Researcher: The target is phage tail terminator protein: MEINNAIRKQVVADLKAGLVDETGESIIATFFNGNPRYIAVPEFEAEENDTDIPAISVSLSEGQCVEEDFEEITWRSDLTIRIYLVADNNTEQELDALGEEVRKIITKHYTANGLLGLCNRQSFGYGQDEEQPWGTLDLVFTIEYTEEV

The starting antibody Fv, with heavy chain (HC) and light chain (LC) each numbered sequentially, is: VH: DVQLQESGPSLVKPSQTLSLTCSVTGDSVTRDYWSWIRKFPGNRLEYMGYVSSKGKTLYNPSLKSRISITRDTSKNQYYLDLNSVTTEDTATYYCANLLRNYWGQGTLVTVSA VL: DIVLTQSPATLSVTPGNSVSLSCRASQSVKNQLHWYQQKSHESPRLLIKYAALLRSGIPSRFRGRGRGTRFRLSINSVETEDFGMYFCQQIKKRLYTFGGGTKLEIK

This is the structural model for those sequences.
Amino acid sequence: MEINNAIRKQVVADLKAGLVDETGESIIATFFNGNPRYIAVPEFEAEENDTDIPAISVSLSEGQCVEEDFEEITWRSDLTIRIYLVADNNTEQELDALGEEVRKIITKHYTANGLLGLCNRQSFGYGQDEEQPWGTLDLVFTIEYTEEV
Amino acid sequence: DVQLQESGPSLVKPSQTLSLTCSVTGDSVTRDYWSWIRKFPGNRLEYMGYVSSKGKTLYNPSLKSRISITRDTSKNQYYLDLNSVTTEDTATYYCANLLRNYWGQGTLVTVSA
Amino acid sequence: DIVLTQSPATLSVTPGNSVSLSCRASQSVKNQLHWYQQKSHESPRLLIKYAALLRSGIPSRFRGRGRGTRFRLSINSVETEDFGMYFCQQIKKRLYTFGGGTKLEIK
């Protein structure tokens, strides 16, 4: 759906602009538009480590039509911003620090440059894959948006 | 919690082989990459090499002909062997998983006649 | 291989003053650079990950910045427990390398 791609692109752009150090350089190595199939971690068999970490993915799910007329459809969806770090003894506290910076950008007034009519906090969750070297923090928002039929 | 602990002799004679063991608890040596690092008396750090989750190794070229890093997955340990040591190999030796920032406490090995 | 050059080699400072330490890479490491502190008789302590991410439990007076080939570690209002060795480390190439270190000492 073009509207969903446009929303993900705009959220990625806004996170890129806000997650920077004092010189304007990004503190995130990789942003994904949608859920990645693969996240590169340090690979010692290769000549160089082309790691994606720290990474952020932006995805949409659970889209429901909440209003429709002859001209427009209003969708309600889950916007998930997932933060990836290498798992270690301090992973949750470091995920919390990055999550706080994301929350300063994706506020209750966030509109994704006018694409969203609603952006509310819904939930959060921590994850750690026992087979993968990273831990995650999901920040989930309920969003509403309208597209022309 | 993950803990790494170095063990082995504190004194080695020149021309002998320096052999150290890293015992790992709280994680498995079959995952990630497991490294040896040493700190010389002048506070210079040298990355020596690793053994990978698949048992493959990478060695610092300055040590390539003298170094061997191996593991024993049944004991959850990995090892450093440094052949033909000289007094210039006197250092504090650390085992580490640098991906996850796990470090042992370090063990001082002195090479002297 | 990637050579990391730290400067100055020694930095003398009165507690309460601010300092900045430099690390320069011989080729781009993107953001793949860590900063460590090492005090006498201790293992290296990770301060900063990926050039700019402060390790949990590290005081906010520590700050990292940089990308590519030039990196800096700043310490605002140095405290007496901050004296010791500081190392940068690149993780871009599979053969990791450390900088030569900066010794931070009391003036």

Modeller: All structures and binding effects here are computed rather than measured, so they may be mistaken.

Researcher: The first trial is R to Y at HC position 100, in CDR-H3. How does it fare?

Modeller: It ranks worse than the start, which remains the incumbent. Neither design can be placed on the target with confidence, so contacts cannot explain the difference.

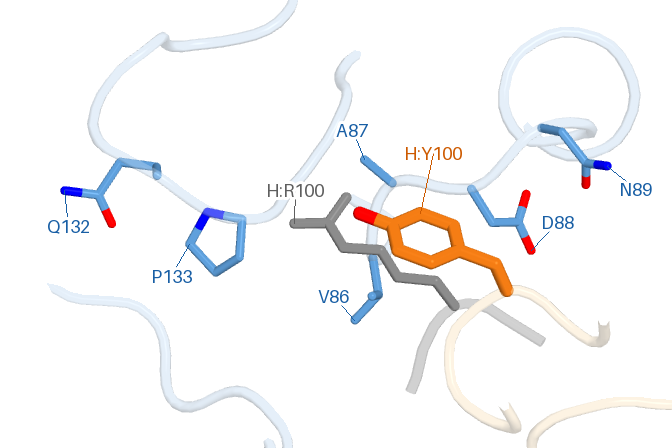
HC R to Y at position 100 is shown near target V86 to N89, Q132 and P133, with the old side chain gray, the new one orange and target residues blue. Here and below, any dashes link polar atoms that lie close in one sampled model; the description keeps to bonds found in a majority of the models.

Researcher: What about three HC mutations together, one per CDR: Y to L at position 33, Y to G at 50 and L to Q at 99?

Modeller: The combination is expected to hurt and is dropped. It removes aromatic and aliphatic surface, but the binding geometry is still uncertain, and no single mutation can be blamed.

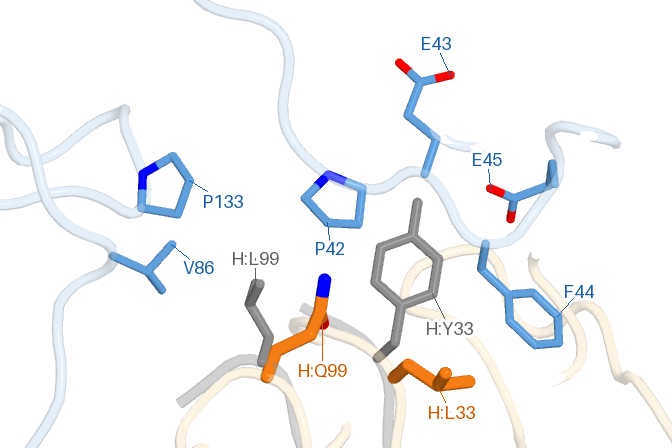
HC Y to L at position 33 and L to Q at 99 are shown with target P42 to E45, V86 and P133.

Researcher: And R to Q at LC position 55, in CDR-L2?

Modeller: That is predicted to be deleterious, so the start stays. A positive charge is removed, though without a reliable model of the complex its partners are unknown.

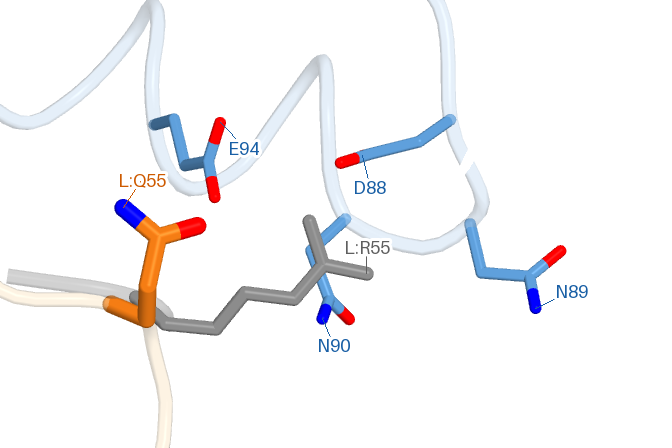
LC R to Q at position 55 appears beside target D88, N89, N90 and E94.

Researcher: What does S to A at neighbouring LC position 56 do?

Modeller: It is expected to help and becomes the incumbent. The antibody now settles into a defined position, with the alanine against target N90 and Q93 and its backbone hydrogen bonded to target E94. A methyl may suit this spot better than a hydroxyl, but there are no dependable serine contacts for comparison.

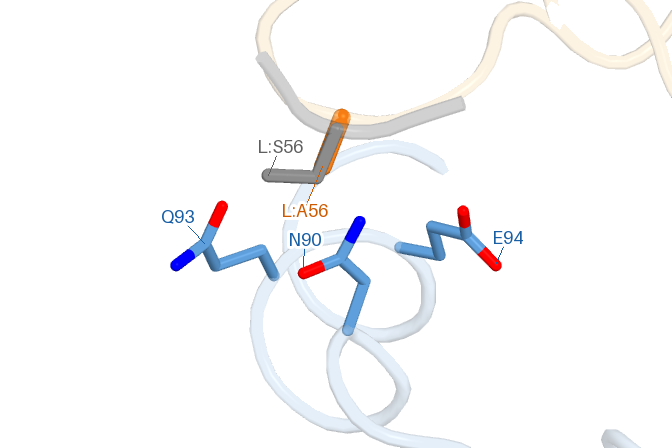
LC S to A at position 56 is shown with target N90, Q93 and E94.

Researcher: Next is Y to F at HC position 50, in CDR-H2.

Modeller: This design is predicted to bind more tightly, and the mutation is kept. Tyrosine rests on target F44 and hydrogen bonds to its backbone. Phenylalanine gives up that bond but touches target E45 as well as F44. Meanwhile LC Y96 picks up a bond to the same backbone and HC S52 meets target E45, although LC R94 loses its packing with F44. The hydroxyl seems dispensable when another group can take over.

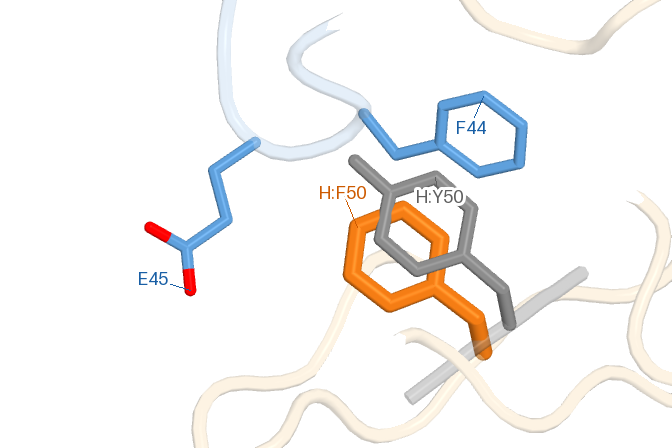
HC Y to F at position 50 is drawn with target F44 and E45.

Researcher: How about LC K to S at framework position 49, with I to L at 91 and L to P at 95 in CDR-L3?

Modeller: Together they rank far better, and all carry forward. LC L91 keeps the backbone hydrogen bond to target N49 and adds hydrophobic contact with target F44. Serine gives up the lysine's salt bridges to target D88 and E94, and neither residue at LC 95 has lasting target contact. Elsewhere, HC V2, HC Y102 and LC Q32 gain contacts with target N89, D88 and N49, respectively. This trial alone cannot divide the credit.

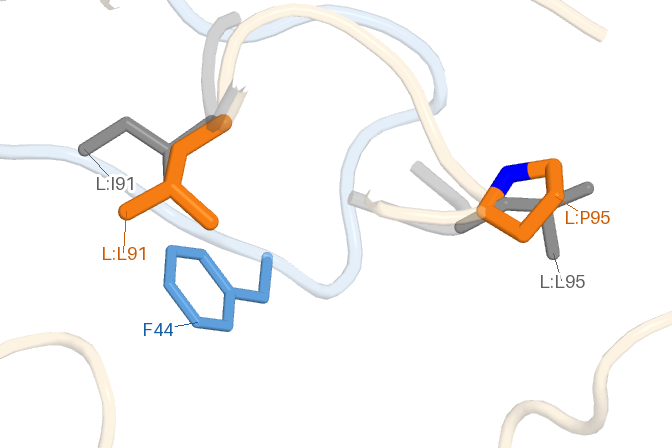
LC I to L at position 91 and L to P at 95 are shown with target F44.

Researcher: What happens with L to F at HC position 99?

Modeller: Binding is predicted to be weaker, so leucine stays. Leucine lies against target P42 and V86, while phenylalanine also reaches V41, F44 and P133. However, LC R67 loses a hydrogen bond to the target S26 backbone, and LC R94 loses packing with target E47. The larger ring may disturb the wider fit.

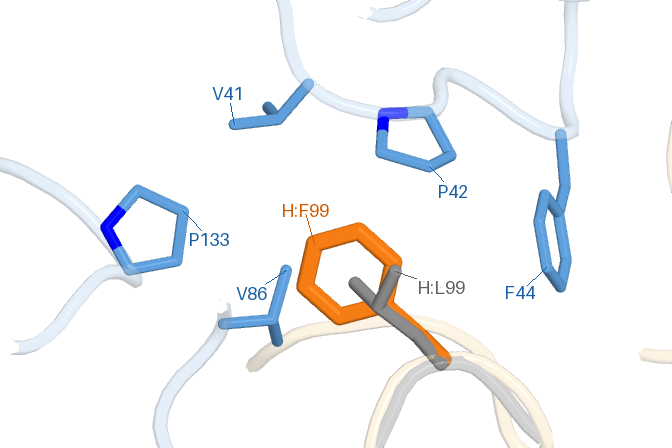
HC L to F at position 99 appears among target V41, P42, F44, V86 and P133.

Researcher: And HC S to F at position 52, L to I at 98 and L to Y at 99?

Modeller: That set ranks worse and is discarded. In CDR-H2, F52 still touches target E45 but cannot form serine's hydrogen bond to it. HC I98 meets target F44 as leucine does. HC Y99 adds contact with target F44 and P133 and bonds to the P42 backbone. Lost contacts elsewhere with target E45 and N89 may help offset those gains, but the mutations' effects cannot be separated.

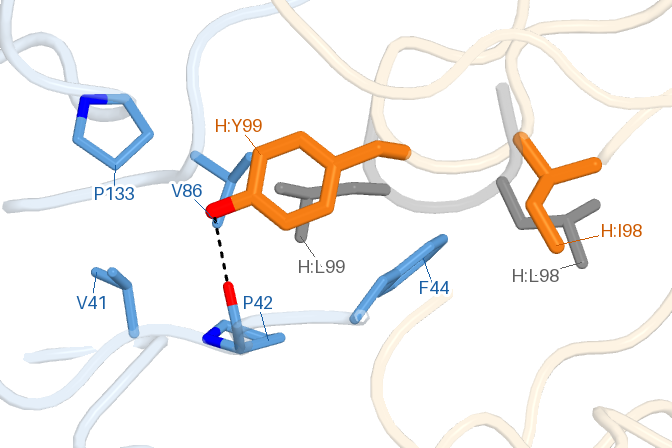
HC L to Y at position 99 and L to I at 98 are drawn with target V41, P42, F44, V86 and P133.

Researcher: What about P to L at LC position 95, restoring the starting residue?

Modeller: It is expected to hurt greatly, and proline remains. Neither side chain holds a contact with the target, yet HC L98 loses touch with target F44. This mutation isolates the proline's value. Its ring restricts the backbone, so it plausibly holds CDR-L3 in a useful shape.

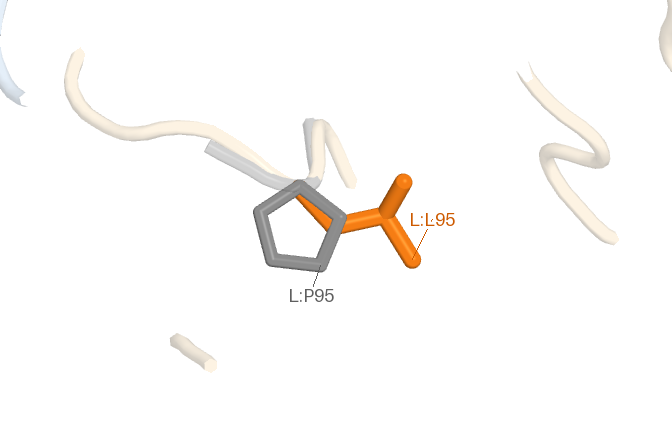
LC P to L at position 95 is shown, with no target residue close enough to draw.

Researcher: The next trial combines HC F to I at position 50 with LC N to Q at 31 and LC Y to F at 96.

Modeller: It is predicted to be beneficial and becomes the incumbent. In CDR-L1, asparagine only grazes the target, whereas the longer glutamine lies against target A29 and hydrogen bonds to the backbone of T51 and I53. HC I50 keeps target F44 but loses E45. LC F96 also stays against F44, giving up tyrosine's hydrogen bonds to target F44 and N49. Glutamine's reach is a possible explanation, though no variant tests it alone.

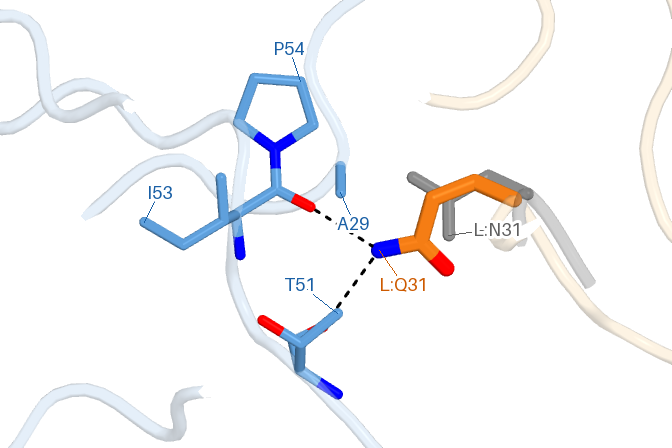
LC N to Q at position 31 is shown with target A29, T51, I53 and P54.

Researcher: How does R to L at LC position 94, in CDR-L3, compare?

Modeller: It ranks worse, leaving the incumbent unchanged. Arginine's side chain hydrogen bonds to the backbone of target F44, E45 and A46, while its own backbone pairs with that of target E47. Leucine has no side-chain donors and merely brushes this loop, which probably explains the loss.

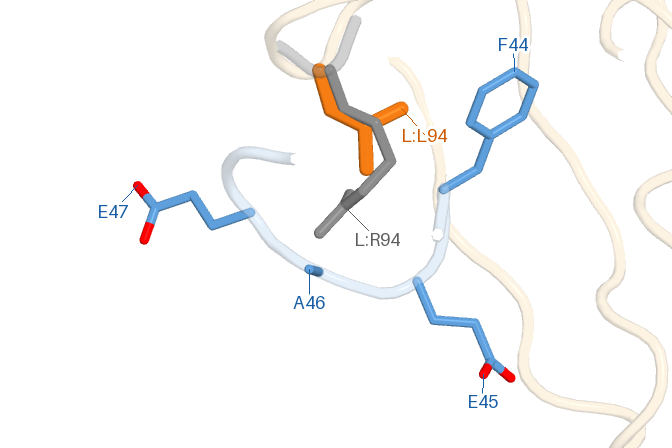
LC R to L at position 94 appears beside target F44 to E47.

Researcher: And R to N at LC position 55?

Modeller: That design is predicted to bind far more weakly and is set aside. In the incumbent, arginine forms salt bridges with target D88 and E94 and lies along E94. Short, neutral asparagine scarcely reaches either. Glutamine also ranks worse here in the starting design, suggesting that this acidic patch calls for length and positive charge.

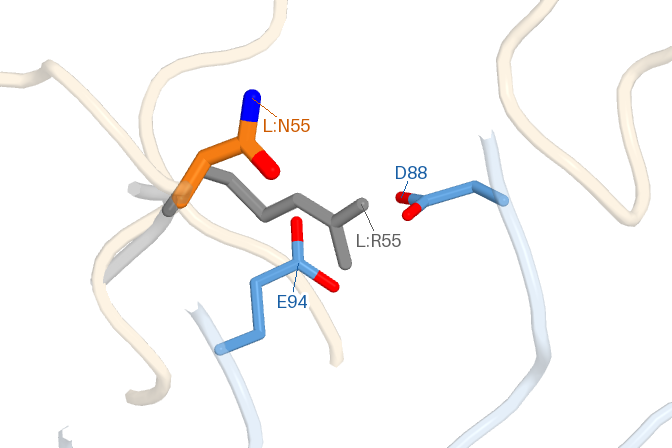
LC R to N at position 55 is drawn with target D88 and E94.

Researcher: What about LC R to K at position 55, together with HC R to P at 100 and HC Y to L at 102?

Modeller: The combination is predicted to be deleterious, so none is kept. Lysine preserves the salt bridges to target D88 and E94. In CDR-H3, proline loses arginine's hydrogen bond to the target A87 backbone and its contact with P133. Tyrosine covers target D88 and N89, whereas leucine only skims N89. The contacts point toward the HC mutations, but do not establish that lysine is harmless.

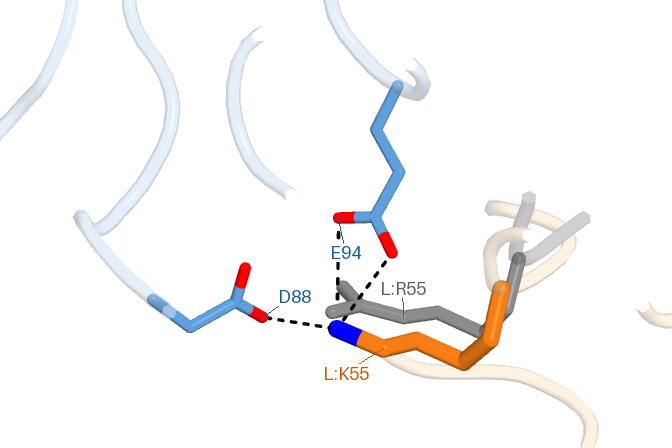
LC R to K at position 55 is shown with target D88 and E94.

Researcher: How does L to V at HC position 99 fare?

Modeller: It is expected to hurt, and leucine is retained. In this incumbent, leucine spans target P42, F44 and V86, while the shorter valine misses V86. Since phenylalanine also ranks worse, this hydrophobic patch seems to prefer leucine's intermediate size and shape.

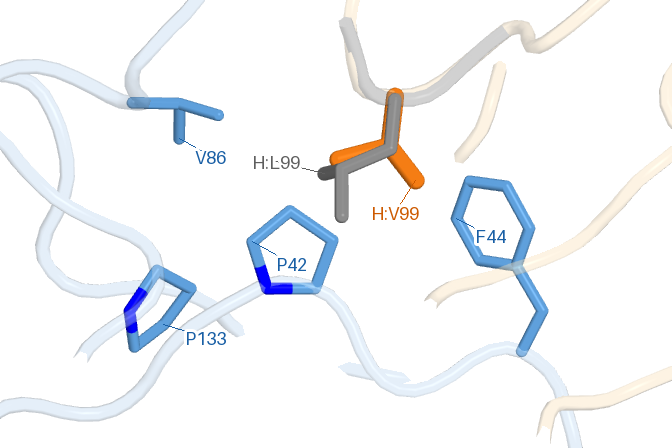
HC L to V at position 99 appears with target P42, F44, V86 and P133.

Researcher: And R to K at LC position 94?

Modeller: Lysine ranks worse, so arginine stays. Lysine keeps the charge and the hydrogen bonds to the backbone of target F44, E45 and A46. However, the backbone pairing with target E47 disappears, and LC K92 and K93 lose packing with target E48 and E47, respectively. Arginine's broad, flat guanidinium group may align the loops better than an amine does.

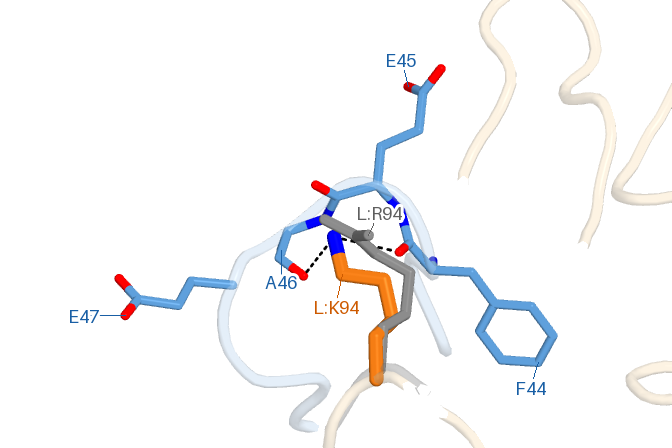
LC R to K at position 94 is drawn beside target F44 to E47.

Researcher: What about LC Q to T at position 32, R to I at 94 and F to Y at 96?

Modeller: Much weaker binding is predicted, and the incumbent stands. In CDR-L1, threonine loses glutamine's hydrogen bonds to target N49 and its contact with T51. Isoleucine keeps the backbone pairing with target E47 and leans on that residue, but loses arginine's bonds to F44, E45 and A46. Tyrosine regains a hydrogen bond to target N49. The polar losses probably outweigh that gain, though each mutation's share is unknown.

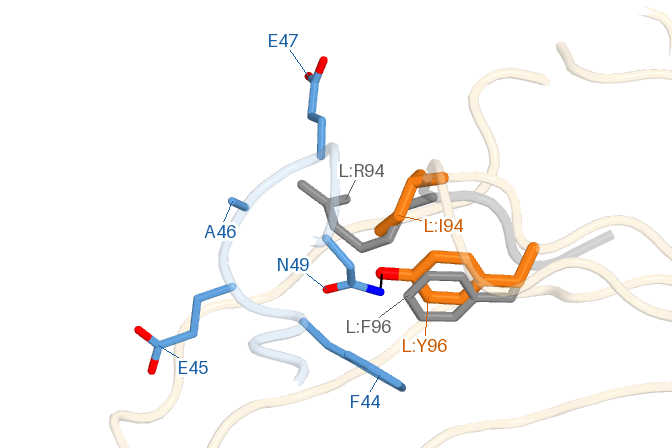
LC R to I at position 94 and F to Y at 96 are shown with target F44 to E47 and N49.

Researcher: Which design is best overall?

Modeller: The incumbent, which ranks far better than the start and has a confidently modelled interface. It carries HC I50 and LC Q31, S49, A56, L91, P95 and F96. Its sequence is: VH: DVQLQESGPSLVKPSQTLSLTCSVTGDSVTRDYWSWIRKFPGNRLEYMGIVSSKGKTLYNPSLKSRISITRDTSKNQYYLDLNSVTTEDTATYYCANLLRNYWGQGTLVTVSA VL: DIVLTQSPATLSVTPGNSVSLSCRASQSVKQQLHWYQQKSHESPRLLISYAALLRAGIPSRFRGRGRGTRFRLSINSVETEDFGMYFCQQLKKRPFTFGGGTKLEIK

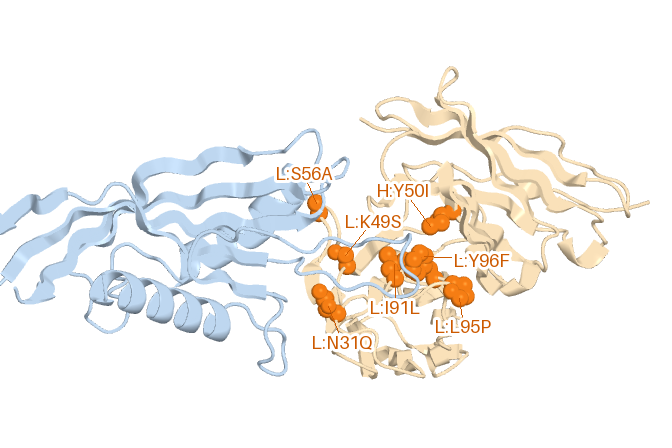
The whole final complex is shown with the target pale blue, the binder pale orange and side chains that differ from the start as orange spheres.

Researcher: What does this target want from a binder?

Modeller: The predictions favor a hydrophobic cradle for target F44, formed by HC Y33, I50 and L99 with LC L91 and F96. Leucine is the preferred residue tried at HC 99, where it also reaches target P42 and V86.

Around that cradle, they favor long hydrogen bond donors facing exposed target backbone: LC R94 for F44 to A46, LC Q32 for N49, LC Q31 for T51 and I53, and HC R100 for A87. The support for these glutamines comes only from combined mutations. Positive side chains suit the acidic surface, most clearly LC R55 at target D88 and E94. LC K30, R65 and K92 also form modelled salt bridges, though no trial varies them. Alanine is favored over serine at LC 56, and proline strongly over leucine at LC 95, probably for loop shape.

The predictions argue against removing the charge at LC 55, replacing LC R94 even with lysine, and enlarging or shrinking HC L99. They also caution against assuming that extra contacts always help, or that a residue making none is free to change.